The target is a DUF2442 domain-containing protein from Chloroflexota.

Target sequence: MSTSSDNGQVTPQATGVRIAGNLLRIGLNDGRELKVWIDQAPWLKWLSGATPDQQERWSIEPQGFAVYWEDLDDGVEISHLLEMASANNATIELSLPPPGGGAEYERHVSS

Starting minibinder sequence: QILEKIVKYMNEEEFQEFIDELYQFFEENPGFSAEEILDAAFDEVVEGEEFSEEEEEEWRRLIPILYKFYLRRKQQ

The predicted pose of the binder on its target:
């Protein structure tokens, strides 16, 4: 209803996903990136144990609230990953955008 | 995507509140079996709404996924 009550409480939305080896990287609409070491988290065994083809068939749910793997019938919630990163979970890292506006990453991986 | 049609009636904050309310519903009913809670959650989501058959099917797909996410949070 009112938009004036937003004090930066907007939940970041997933905008891009990349898996390389054991590292899942999720880009957020505020420029930050989540890094998840999927082989070090027992709760992500369903993903780390999947074939590369299965891992590549991800989709971003509307409003970017989650990334979902259709072949695996499972996914990850962005807000949950952020909570775990805030709690210093070692398998999850949240990177801030570079301060100088440096890196160009307009290249997107095919979905 | 079918999910995009459902979400278009909610802005970002409304959708997050909906998710939070659904997780609260799961939390308030710990004595239900998984089958019972999913049926009850579906009834709760569609009650008083005029969703099309297509929209109802999308909720039937989404609710079990959200329940899986809820359980994962509980087990962390």

All structures and binding effects here are computed estimates, and it would take experiments to confirm them.

## Mutant 1: positions 23, 72 and 73

Changing binder Tyr23 to Asn in helix 1, with Arg72 to His and Arg73 to Lys in helix 3, is predicted to weaken binding greatly relative to the starting design. Originally, Tyr23 hydrogen bonds to target Glu77, Arg72 forms a salt bridge with target Asp74, and Arg73 pairs with target Glu77 and Glu83. The replacements may suit this acidic patch poorly, but the mutant cannot be placed reliably, and no single substitution can be blamed.

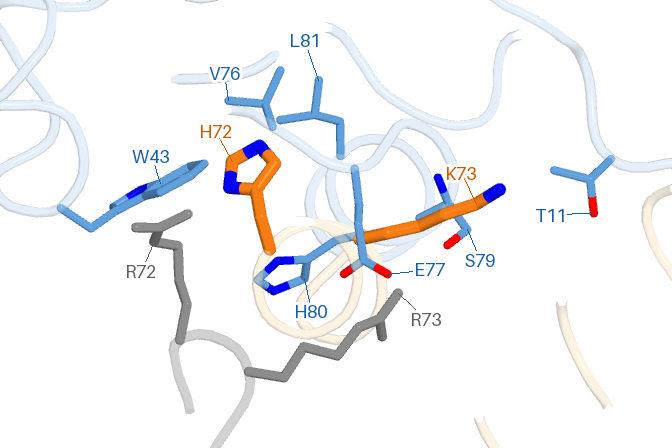
Arg72 to His and Arg73 to Lys are overlaid on the earlier pose, with old side chains in gray, new ones in orange, and target residues including Trp43, Glu77 and His80 in blue. Dashes in these pictures mark polar contacts in a single prediction; a bond that most other predictions lack is treated as absent in the text.

## Mutant 2: position 4

Glu4 to Trp, in the binder's N-terminal loop, is expected to leave affinity about the same. The glutamate has no stable partner, whereas the indole lies against target Glu61 and hydrogen bonds to it. The binder also shifts, and its Lys68 loses a salt bridge to target Asp73, so gain and loss may cancel. The starting design remains the current lead.

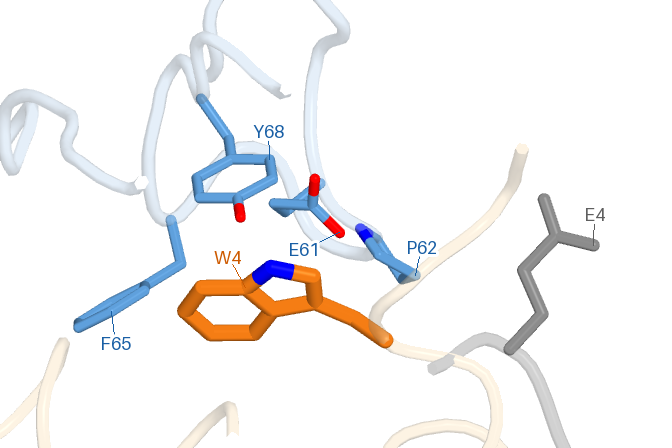
Glu4 to Trp is shown near target Glu61, Pro62, Phe65 and Tyr68, with the old binder overlaid on the new pose.

## Mutant 3: position 68

Lys68 to Ala, in binder helix 3, is predicted to diminish binding sharply. The lysine pairs with the charge of target Asp73, hydrogen bonds to its backbone and rests against target Asp74. A methyl group offers neither the reach nor the polarity for that job, which is a plausible cause, though the mutant's binding geometry is uncertain.

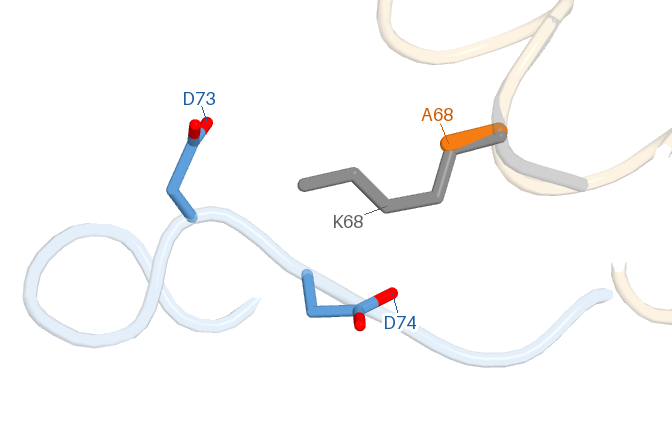
Lys68 to Ala is overlaid on the earlier pose beside target Asp73 and Asp74.

## Mutant 4: position 19

Predicted binding hardly changes with Ile19 to Gln in binder helix 1. Isoleucine only grazes target Glu77, while the new amide hydrogen bonds to it. Packing is lost between binder Phe15 and target Gln63, and between binder Tyr23 and target Glu77, perhaps offsetting the new bond. The substitution is not kept.

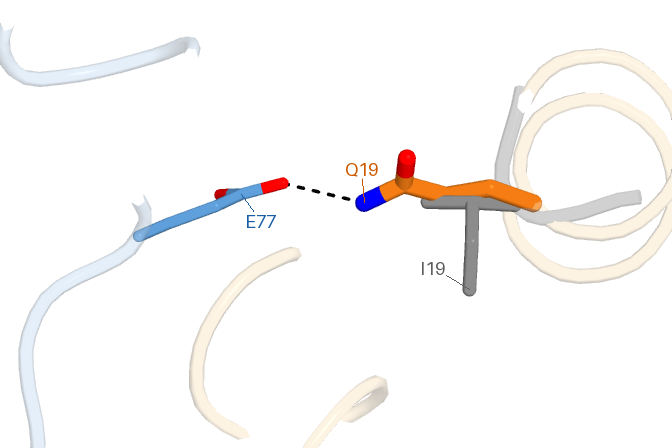
Ile19 to Gln is shown with target Glu77.

## Mutant 5: position 12

Glu12 to Pro, at the start of binder helix 1, is predicted to boost binding greatly. The glutamate's hydrogen bond to target Gln13 disappears, and proline merely brushes target Thr11 and Gln63. Nearby, however, binder Val7 gains a backbone hydrogen bond to target Gln63.

Proline restricts the backbone and is often comfortable in a helix's first turn, so it may help by setting the preceding loop against the target. This mutant becomes the current lead.

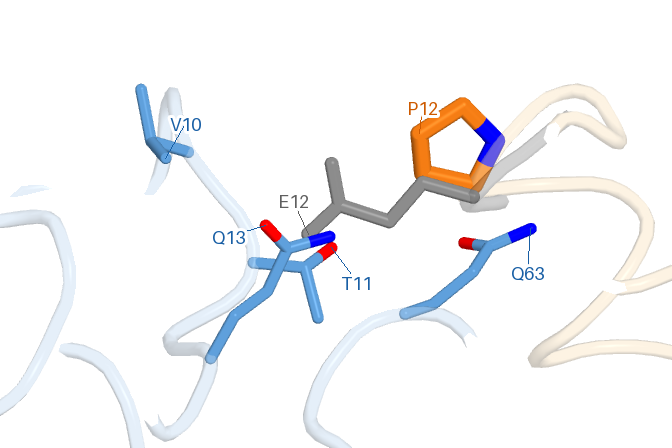
Glu12 to Pro is shown with target Val10, Thr11, Gln13 and Gln63.

## Mutant 6: positions 9, 72 and 73

Combining Tyr9 to Ser in the binder's N-terminal loop with Arg72 to Tyr and Arg73 to Tyr is expected to reduce affinity substantially. Ser9 gives up a faint contact with target Gln63. The new tyrosines still hydrogen bond, Tyr72 to target Asp74 and Tyr73 to target Ser79 and the His80 backbone, but the arginines' salt bridges are gone. Neutral donors may be poor replacements for charge here, although the substitutions are not tested separately.

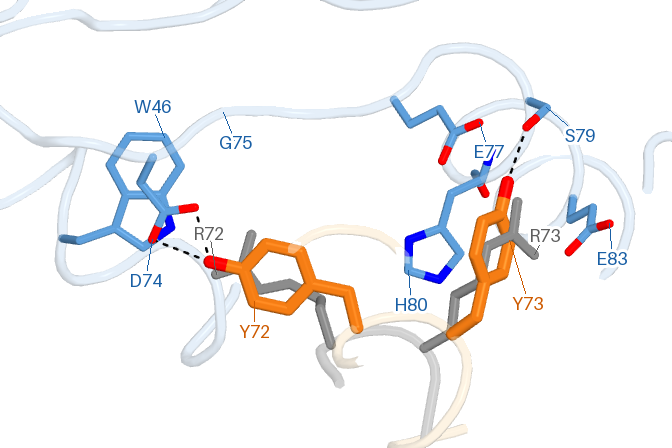
Arg72 to Tyr and Arg73 to Tyr appear among target residues including Asp74, Glu77, Ser79, His80 and Glu83.

## Mutant 7: positions 65, 72 and 73

Together, Ile65 to Met, Arg72 to Ile and Arg73 to Pro in binder helix 3 are predicted to weaken binding severely. In the current lead, Ile65 sits against target Tyr68 while the arginines engage the acidic patch. No dependable bound structure emerges for the mutant. Lost charge is one suspect, and another is proline, which lacks the backbone NH needed this late in a helix.

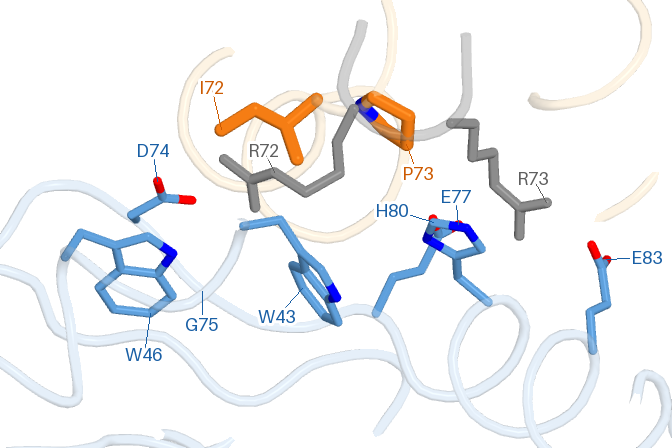
Arg72 to Ile and Arg73 to Pro are overlaid on the earlier pose near target Trp43, Asp74, Glu77 and Glu83.

## Mutant 8: position 47

Glu47 to Lys, a charge reversal in a binder loop, leaves expected affinity essentially unchanged. Neither side chain engages the target consistently. Elsewhere, binder Glu13 and Gln16 settle against target Val10, and Gln16 hydrogen bonds to the backbone of target Thr11. These additions bring no evident benefit, and the current lead keeps Glu47.

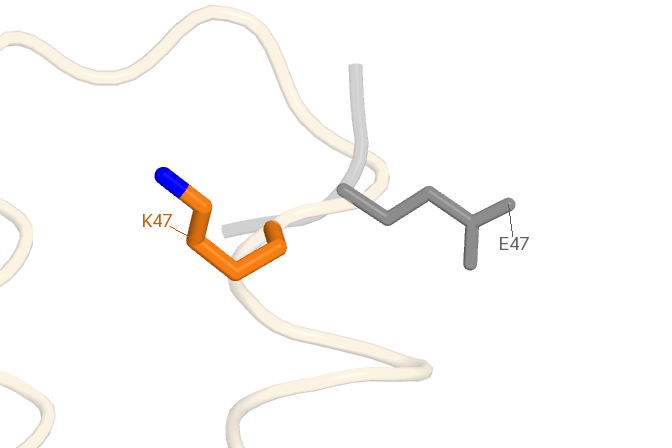
Glu47 to Lys is shown with no target residue close enough to draw.

## Mutant 9: positions 23, 72 and 73

A binder carrying Tyr23 to Leu, Arg72 to Val and Arg73 to Tyr is predicted to bind far more weakly than the current lead. The substitutions remove the hydroxyl that binds target Glu77 and the positive charges facing target Asp74, Glu77 and Glu83. Largely hydrophobic side chains probably compensate these carboxylates poorly, but the mutant's placement is too uncertain to read new contacts from.

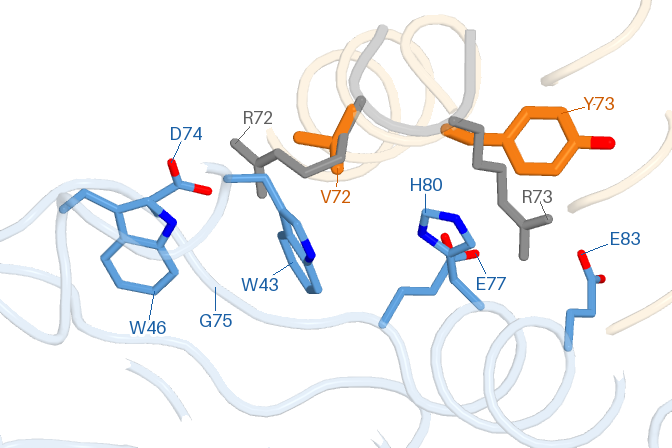
Arg72 to Val and Arg73 to Tyr are overlaid on the earlier pose near target Trp43, Asp74, Glu77 and His80.

## Mutant 10: position 11

Asn11 to Ser, just before binder helix 1, is predicted to diminish binding. Both residues make only glancing contact with target Gln63, so the contacts do not explain the result. Asn11 stays.

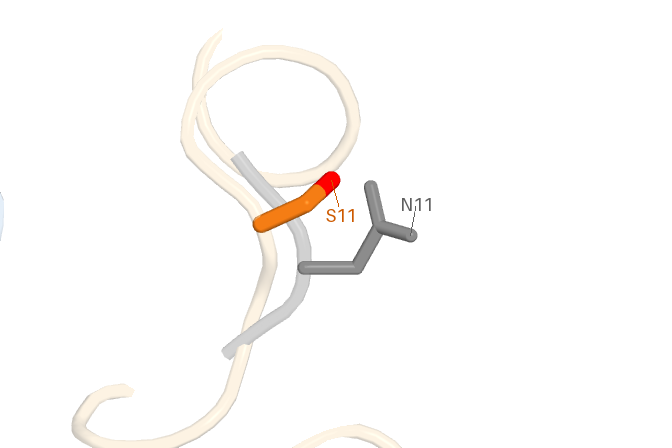
Asn11 to Ser is shown without target residues, as none is near enough to draw.

## Mutant 11: positions 8, 15 and 66

Lys8 to Arg in the binder's N-terminal loop, Phe15 to Arg in helix 1 and Leu66 to Phe in helix 3 are jointly expected to reduce affinity sharply. Arg8 gains a backbone hydrogen bond to target Gln63, and Arg15 bonds to that residue too while still lying against target Phe65. Binder position 66 switches from target Phe65 to Pro62.

Meanwhile, binder Val7 and Met10 lose their backbone bonds to target Gln63, and binder Leu62 leaves target Phe65. The new polar contacts apparently cannot make up for the disturbed loop and hydrophobic packing.

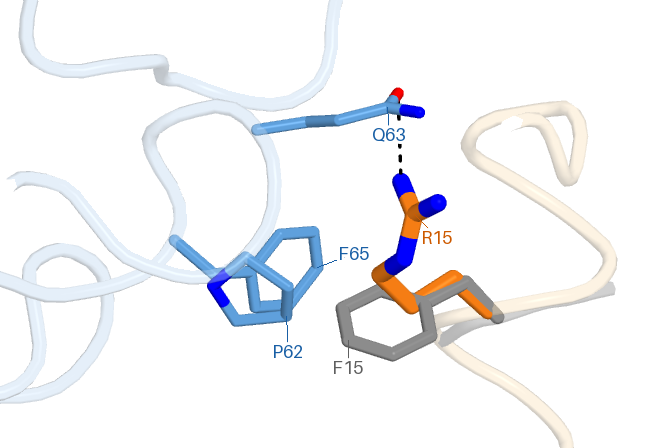
Phe15 to Arg is shown with target Pro62, Gln63 and Phe65.

## Mutant 12: position 69

Phe69 to Leu, in binder helix 3, is predicted to weaken binding greatly. The ring spans target strand residues Phe65, Ala66, Tyr68, Gly75, Val76 and Glu77, of which leucine reaches only Phe65, Gly75 and Val76. Binder Arg72 also loses its hold on target Trp43 and the Gly75 backbone, though binder Gln76 picks up target Met84. This surface seems to favor a broad, flat ring over a smaller branched side chain.

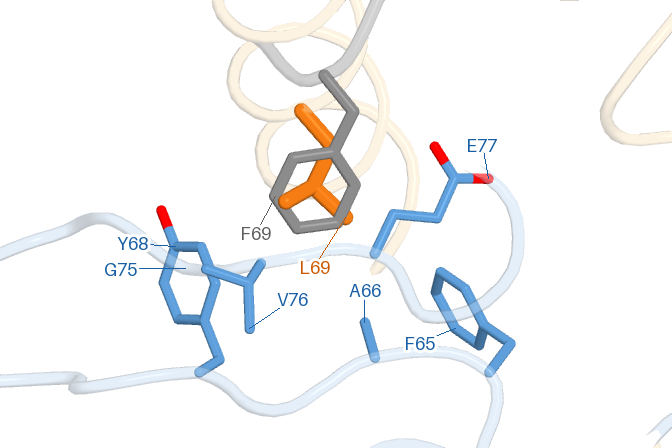
Phe69 to Leu is shown with target Phe65, Ala66, Tyr68, Gly75, Val76 and Glu77.

## Mutant 13: position 62

Expected affinity falls steeply with Leu62 to Arg in binder helix 3. Leucine nestles against target Pro62 and Phe65. Arginine keeps the former and adds a salt bridge to target Glu61, but loses the latter. Binder Ile19, Lys68 and Phe69 also lose packing against target Phe65, Asp74 and Tyr68, respectively. The hydrophobic fit appears to be worth more than the new ion pair.

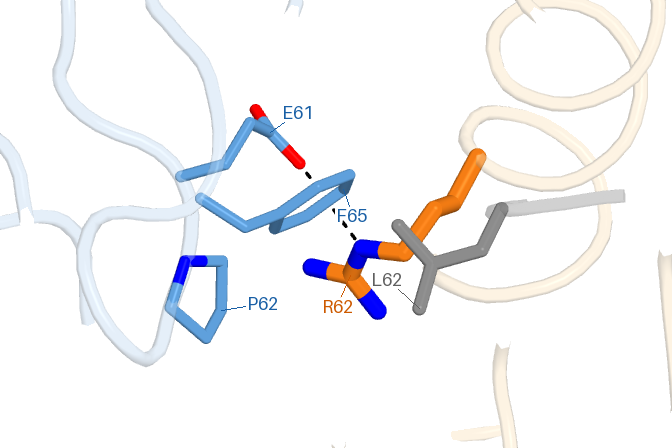
Leu62 to Arg is shown with target Glu61, Pro62 and Phe65.

## Mutant 14: positions 52, 69 and 72

Ser52 to Thr in a binder loop, combined with Phe69 to Leu and Arg72 to Gln, is predicted to diminish binding. Position 52 has no lasting target contact either way, and Leu69 again misses target Ala66 and Tyr68. Gln72 preserves the contacts with target Trp43 and the Gly75 backbone, and replaces the salt bridge to target Asp74 with a hydrogen bond.

The setback is smaller than with Leu69 alone, possibly because glutamine holds contacts that arginine loses beside leucine. Neither accompanying substitution is isolated, however, and the current lead stands.

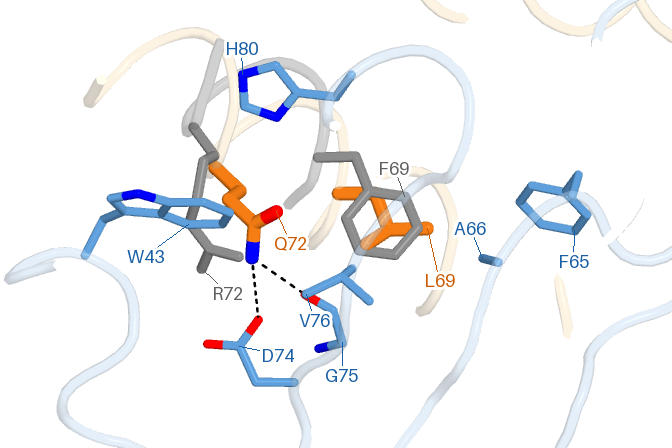
Phe69 to Leu and Arg72 to Gln appear with target residues including Trp43, Phe65, Asp74 and Gly75.

## Mutant 15: position 15

Trimming binder Phe15 to Ala is expected to reduce affinity substantially. The ring covers target Gln63 and Phe65, whereas alanine scarcely reaches Gln63. Binder Leu62 gains contact with target Glu61, but binder Glu58 also approaches that like charge, and binder Phe69 loses target Tyr68. The ring probably both buries surface and keeps the binder seated.

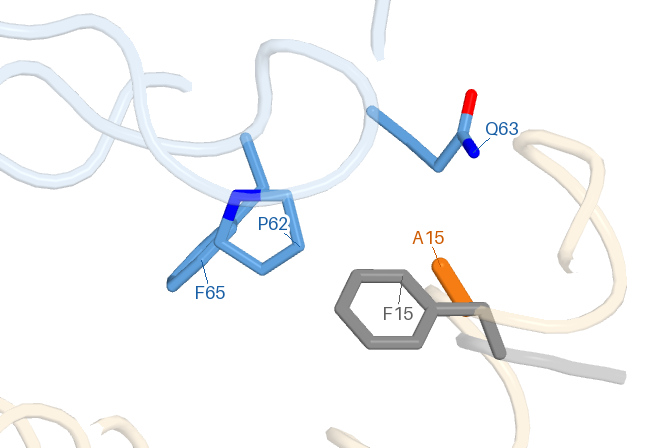
Phe15 to Ala is shown with target Pro62, Gln63 and Phe65.

## Mutant 16: position 68

Binder Lys68 to Gly is predicted to weaken binding. Glycine retains none of the lysine's interactions with target Asp73 and Asp74, and binder Ile19 and Phe69 lose contact with target Phe65 and Tyr68, respectively. As with alanine, the missing long, charged side chain is a likely cause. Alanine's larger penalty comes in a binder without Pro12, so the two are not directly comparable.

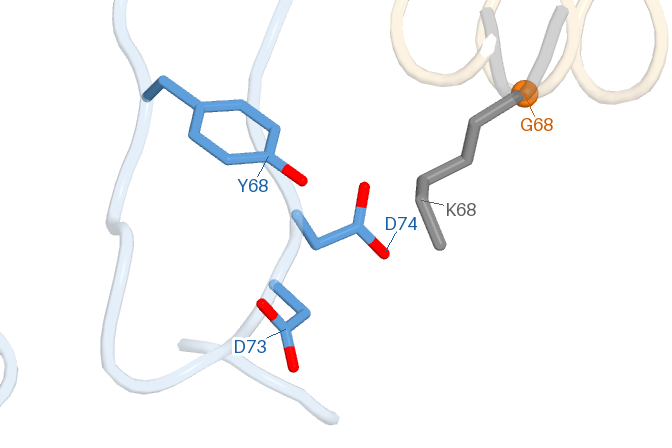
Lys68 to Gly is shown with target Tyr68, Asp73 and Asp74.

## Mutant 17: positions 1, 17 and 66

Gln1 to Ser at the binder's N-terminus, Glu17 to Ala in helix 1 and Leu66 to Ile in helix 3 are together expected to enhance affinity. Positions 1 and 17 have no persistent target contact before or after, and Ile66 rests against target Phe65 as leucine does. Binder Glu13 gains contact with target Val10, while binder Ile19 loses target Phe65.

Alanine's helix preference or isoleucine's shape could help, but the contacts give no clear explanation and the credit cannot be divided. This mutant becomes the current lead.

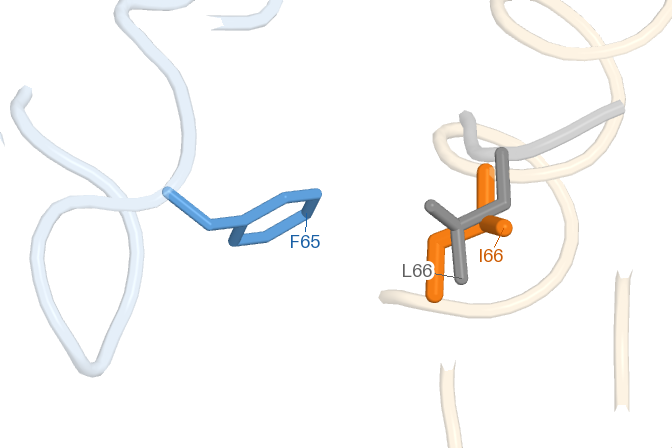
Leu66 to Ile is shown with target Phe65.

## The resulting design

The best design overall carries Gln1 to Ser, Glu12 to Pro, Glu17 to Ala and Leu66 to Ile, which together are predicted to strengthen binding greatly over the start.

Final sequence: SILEKIVKYMNPEEFQAFIDELYQFFEENPGFSAEEILDAAFDEVVEGEEFSEEEEEEWRRLIPIIYKFYLRRKQQ

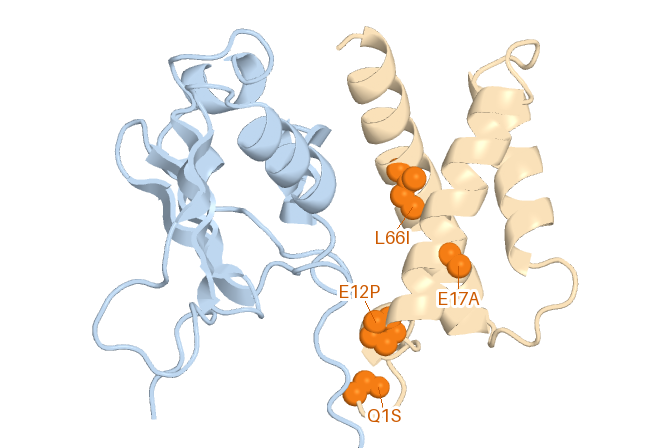
The whole final complex is shown with the target in pale blue, the binder in pale orange, and side chains that differ from the start as orange spheres.

## What this target wants from a binder

The predictions favor a hydrophobic center built around target Phe65. That means aromatic rings at binder Phe15 and Phe69, supported by aliphatic Leu62 and Ile66, with binder Ile65 against target Tyr68. They also favor proline at binder position 12, following a loop whose backbone hydrogen bonds to target Gln63 through binder Val7, Lys8 and Met10.

Beside that center, the modelled interface favors long, positive side chains. Binder Lys68 meets target Asp73 and Asp74, binder Arg72 meets target Trp43, Asp74 and Gly75, and binder Arg73 meets target Glu77 and Glu83, with binder Tyr23 also bonding to Glu77. Lys68 may matter more for its hydrogen bond and packing than for its salt bridge, which the best design lacks. The case for Tyr23 and the arginines rests on combined substitutions, so it is less certain.

The predictions argue against shrinking Phe15, Phe69 or Lys68, swapping Asn11 for serine, or replacing Arg72 and Arg73 together. They also disfavor putting charge into the hydrophobic center, even where it gains a salt bridge or hydrogen bond.